# Designing a nanobody against a DUF6973 domain-containing protein

Target, a DUF6973 domain-containing protein from *Plastoroseomonas hellenica*: MTGIIKTLMAMNPTERSTLWSVLTANPRNALVLKEAHSEALSWSKVISYAFLKDLPEAQKEERAEASRNNGPADAVRHGYWSALLSSKLSYNDAMRVVFAHEADQIRSEDPLVKLASTMDLHNNQVGLDIGALAKGAANEVLREAVLKALFEGRLRFIEPKTGKLVPTKSLQPSS

Starting nanobody, numbered sequentially along the chain: QVQLQESGGGLVQAGGSLRLSCAASGNISSSTPYGWYRQAPGKEREFVAAIDSYGSTYYADSVKGRFTISRDNAKNTVYLQMNSLKPEDTAVYYCASGYGQYWGQGTQVTVSS

All structures and binding outcomes here are computed predictions, and none comes from an experiment.

## 1. Y58W

Y58W is computed to be unfavorable. The binder's Y58, in CDR2, lies against target L133 and A145 and hydrogen-bonds to target R154. Tryptophan lacks that hydroxyl and may be too bulky here. The mutant has no reliably predicted pose, so the parent sequence stays.

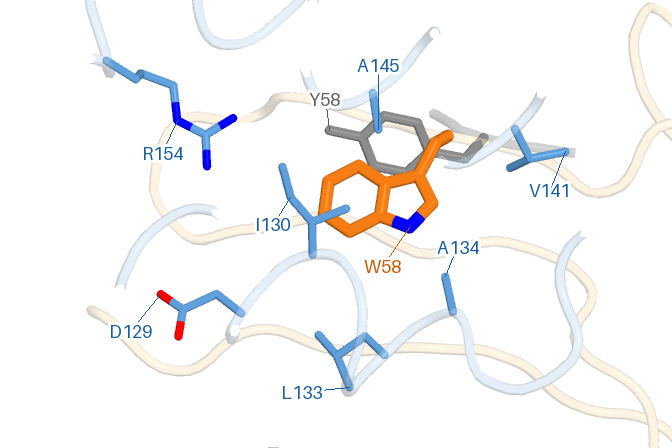
Y58W near target L133, A145 and R154, with the old side chain gray, the new one orange and target residues blue. Here and below, any dashes link polar atoms that lie close in one sampled model; only those that persist from model to model count as bonds in the text.

## 2. Y54E/Y99M

The model makes Y54E/Y99M less likely to bind. In the parent sequence, Y54 of CDR2 rests on target R154, while Y99 of CDR3 covers target D129 and A132. Both rings are lost and the docking becomes uncertain, but either substitution could be responsible.

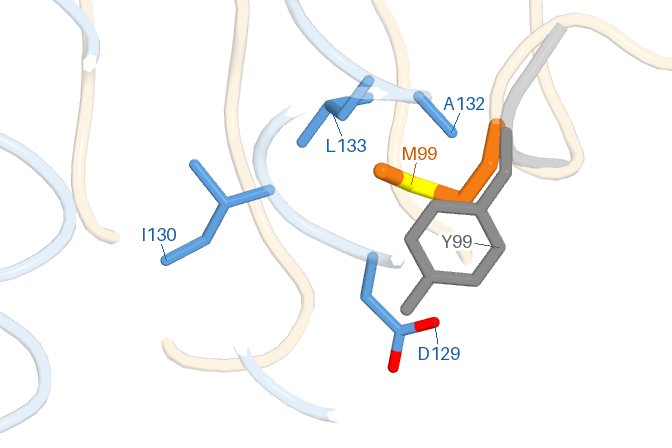
Y99M laid onto the parent pose, near target D129, A132 and L133.

## 3. S31G/Y99G

S31G/Y99G also computes as unfavorable. The binder's S31, in CDR1, has no lasting target contact, whereas glycine at 99 removes the side chain that met target D129 and A132. That loss is the likelier cause, though added loop flexibility could also matter.

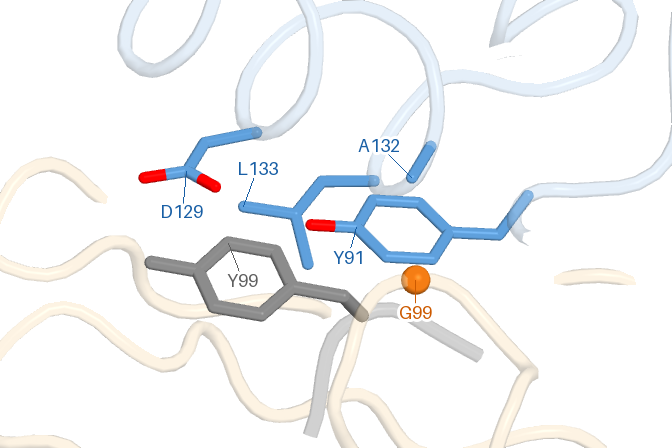
Y99G near target Y91, D129, A132 and L133.

## 4. S56L

With S56L, the nanobody is less likely to bind, by the model. Its CDR2 serine hydrogen-bonds to target E152, which leucine cannot do. No dependable pose emerges to show any compensating contact.

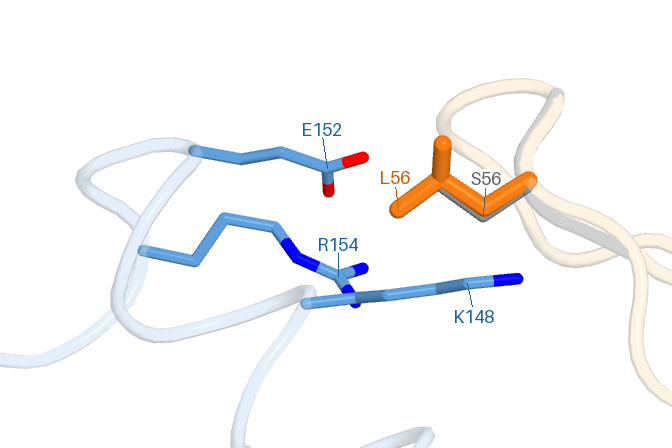
S56L laid onto the parent pose, near target K148, E152 and R154.

## 5. Y54D

Y54D is computed to be unfavorable. An aspartate might pair with target R154, but the binder's D52 already does so. A short acid probably replaces the tyrosine's broad contact poorly, although the uncertain pose leaves this open.

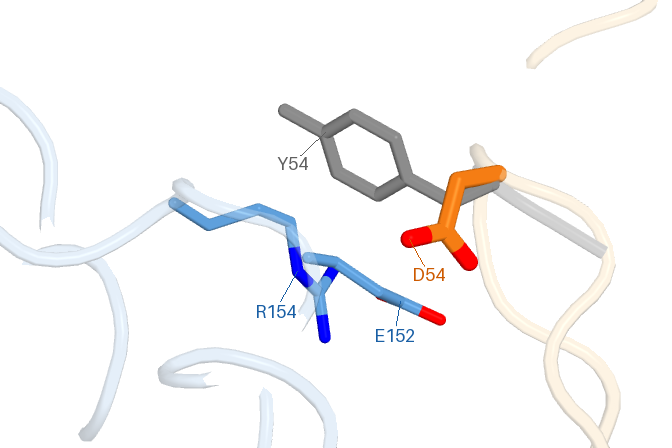
Y54D laid onto the parent pose, near target E152 and R154.

## 6. Y54S/Y99N

The predicted chance of binding falls with Y54S/Y99N. Small polar side chains offer less surface than the tyrosines that met target R154, D129 and A132. The two effects cannot be separated.

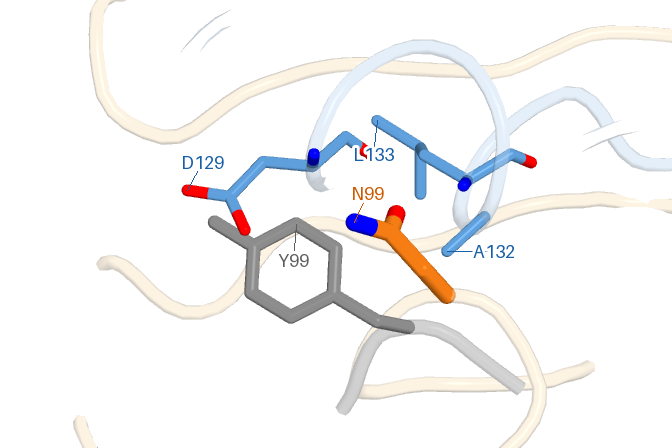
Y99N laid onto the parent pose, near target D129, A132 and L133.

## 7. Y54Q/Y99H

Y54Q/Y99H is likewise unfavorable in the model. Glutamine offers more reach than serine toward target R154, and histidine keeps a ring for the site at target D129 and A132. Even so, the mutant finds no convincing placement, and the starting design remains the parent sequence.

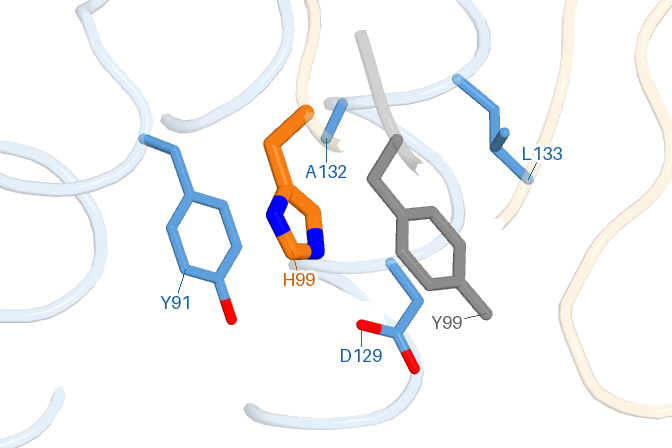
Y99H near target Y91, D129, A132 and L133.

## 8. S56L/Y58I

S56L/Y58I is computed to be favorable and becomes the parent sequence. The hydrogen bonds to target E152 and R154 give way to nonpolar contacts: L56 meets target I130 and K148, while I58 sits against target A134 and A145.

Since S56L alone was unfavorable, Y58I makes the difference in this background. Perhaps the smaller residue lets the leucine settle against the target. Y58I is not tested alone.

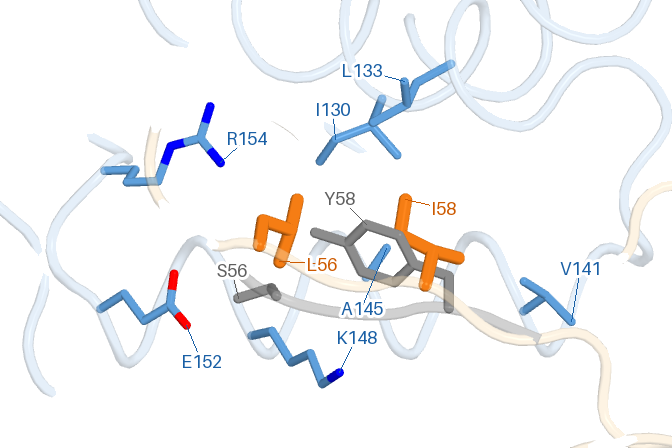
S56L/Y58I near target I130, L133, A145, K148, E152 and R154.

## 9. S29D/Y99P

S29D/Y99P is much less likely to bind, by the model, and is dropped. The binder's S29, in CDR1, holds no steady contact, but Y99 now spans target D129, A132 and L133. Proline removes that coverage and constrains the backbone, a plausible cause, although the added charge at 29 may contribute.

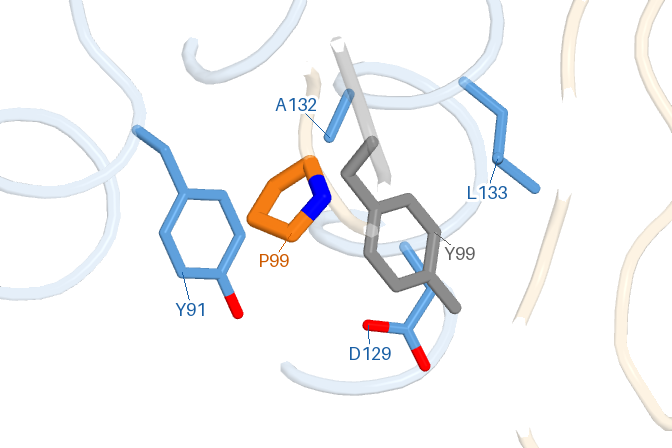
Y99P near target Y91, D129, A132 and L133.

## 10. Y54R

Y54R is computed to be strongly favorable and is carried forward. The parent's Y54 only grazes target R154. The new arginine lies against it, and the binder's L56 now reaches it too.

Two positive charges close together would normally repel, so the contacts do not fully explain a gain this large. Arginines can stack their flat ends, however, and the binder's D52 may offset the charge.

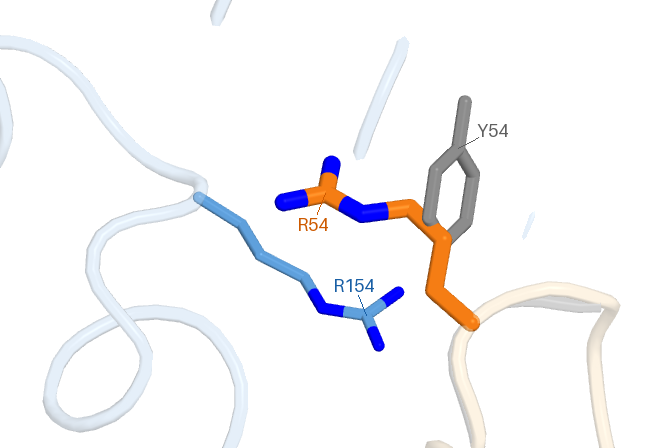
Y54R beside target R154.

## 11. I51M

I51M is computed to be about neutral, so the parent sequence keeps I51. Neither side chain at this CDR2 position engages the target steadily. A backbone hydrogen bond appears between binder R54 and target R154, without a clear predicted benefit.

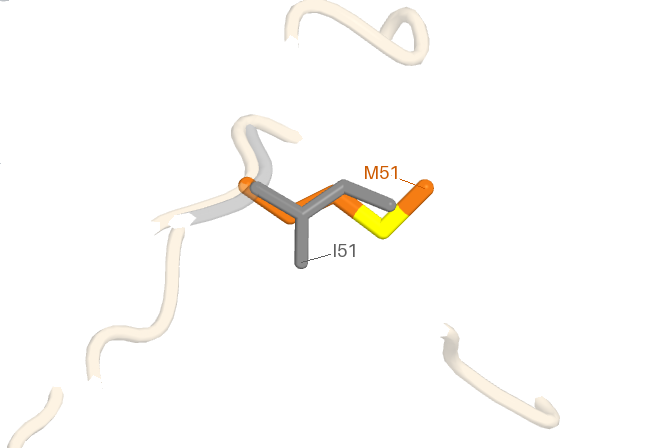
I51M, with no target residue close enough to be drawn.

## 12. D52G/Y99E

The model rates D52G/Y99E far less likely to bind. Glycine in CDR2 removes the salt bridge to target R154, and glutamate at 99 would bring a negative charge toward target D129. Either could account for the loss of a reliable pose.

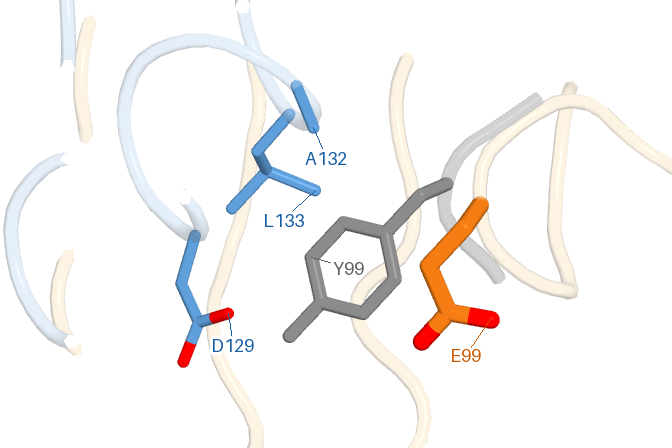
Y99E laid onto the parent pose, near target D129, A132 and L133.

## 13. A50Y/Y59M

A50Y/Y59M is strongly unfavorable in the computation. Within the binder's CDR2, A50 fits against target L133, while Y59 only brushes target V141. Crowding by a large ring at 50 is a reasonable suspect, but the substitutions are not separated.

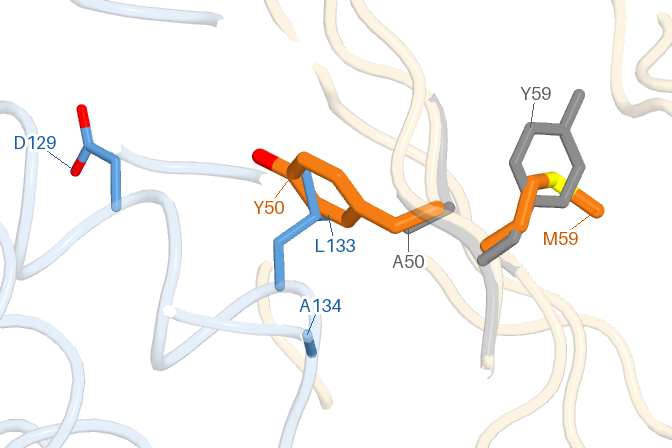
A50Y/Y59M laid onto the parent pose, near target D129, L133 and A134.

## 14. A50F/I58L

A50F/I58L also sharply lowers the predicted chance of binding. It again puts a ring where alanine met target L133, which supports the crowding explanation. Leucine's different branching could also spoil the fit of I58 against target A134 and A145.

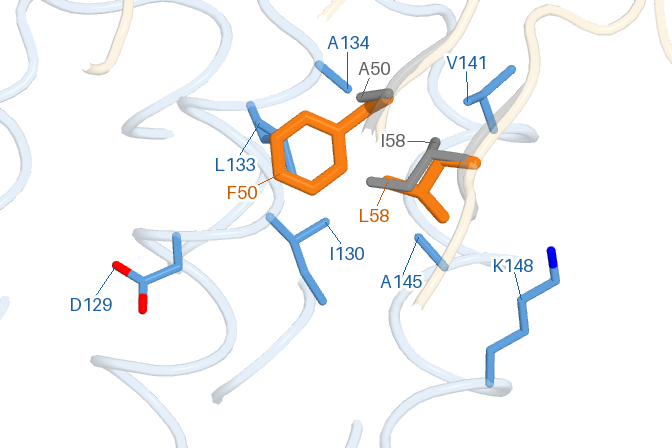
A50F/I58L laid onto the parent pose, near target L133, A134 and A145.

## 15. S31N/Y34D

By the model, S31N/Y34D is more likely to bind, and this CDR1 mutant becomes the parent sequence. N31, like the serine, has no stable target contact. D34 rests against target L133, which Y34 only skimmed.

Elsewhere, binder P33 leaves target L133, binder L56 trades target I130 for A149, and binder Y99 gains target Y91. Aspartate is no natural partner for leucine, so the benefit may come from this wider resettling. Neither substitution can be credited alone.

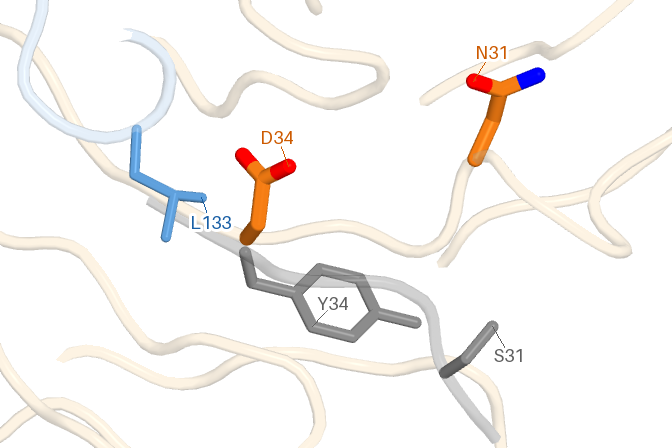
S31N/Y34D near target L133.

## 16. D52Q/I58E

D52Q/I58E is computed to be highly unfavorable. Neutral glutamine cannot keep the salt bridge to target R154, and glutamate would place a charge against nonpolar target A134 and A145. Both may be costly, and the parent sequence stands.

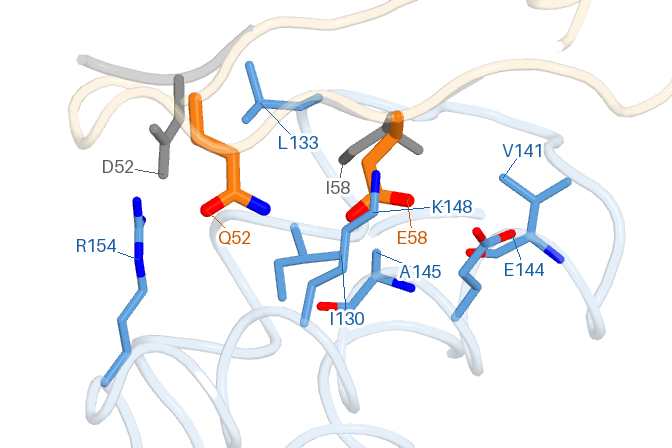
D52Q/I58E laid onto the parent pose, near target L133, A145, K148 and R154.

## 17. R54S/Y99F

R54S/Y99F leaves the nanobody much less likely to bind, by the model, and is discarded. Serine gives up the arginine's contact with target R154. Phenylalanine keeps a ring for target Y91, A132 and L133, but lacks the hydroxyl for the hydrogen bond Y99 now makes to target D129. The cost of losing that hydroxyl alone is unknown.

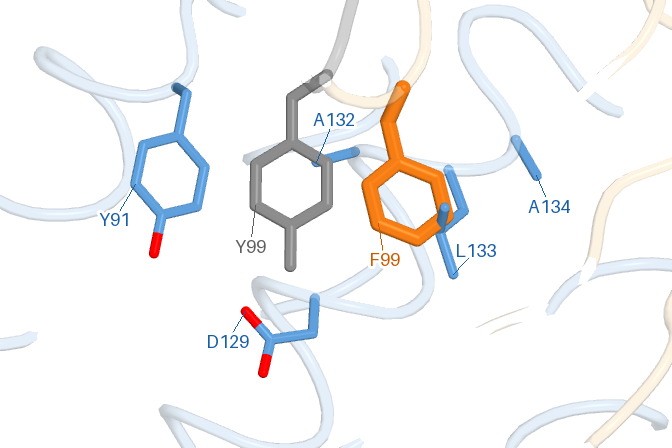
Y99F laid onto the parent pose, near target Y91, D129, A132 and L133.

## What the predictions favor

The best design is mutant 15, carrying S31N/Y34D/Y54R/S56L/Y58I. It has a confidently modelled interface and is predicted to be far more likely to bind than the starting nanobody.

Final sequence: QVQLQESGGGLVQAGGSLRLSCAASGNISSNTPDGWYRQAPGKEREFVAAIDSRGLTIYADSVKGRFTISRDNAKNTVYLQMNSLKPEDTAVYYCASGYGQYWGQGTQVTVSS

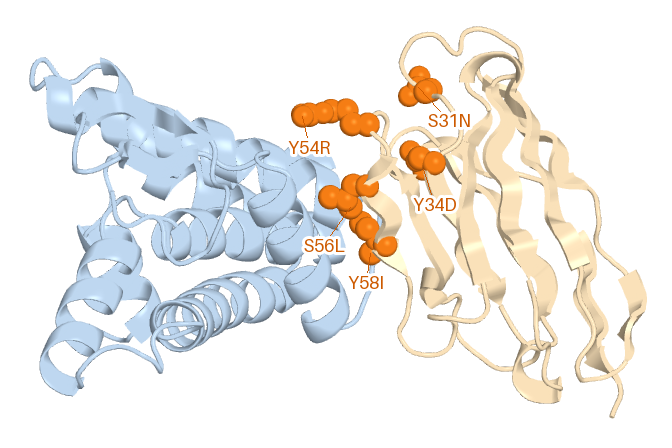
The final complex, with the target pale blue, the binder pale orange and side chains that differ from the start as orange spheres.

Against the target's helices, the predictions favor aliphatic side chains in CDR2: L56 at target K148 and A149, paired with I58 at target A134 and A145. Target L133 is met by the binder's small A50 and by D34, which arrived with N31. At target R154, they favor an acid at binder position 52 and arginine at 54.

The binder's Y99 covers target Y91, D129, A132 and L133. Every mutant replacing it is computed to be worse, though each carries a second substitution.

Other binder contacts persist but are never varied. Framework Y37 hydrogen-bonds to the backbone of target L133 and K135, F47 covers target A134 and A137, and K64 forms a salt bridge with target E144. The backbone of T57 hydrogen-bonds to target K148.

The clearest things to avoid, as single substitutions, are tryptophan at 58, aspartate at 54, and leucine at 56 while Y58 remains. The double mutants also caution against rings at 50, a charge at 58, and losing D52 or Y99.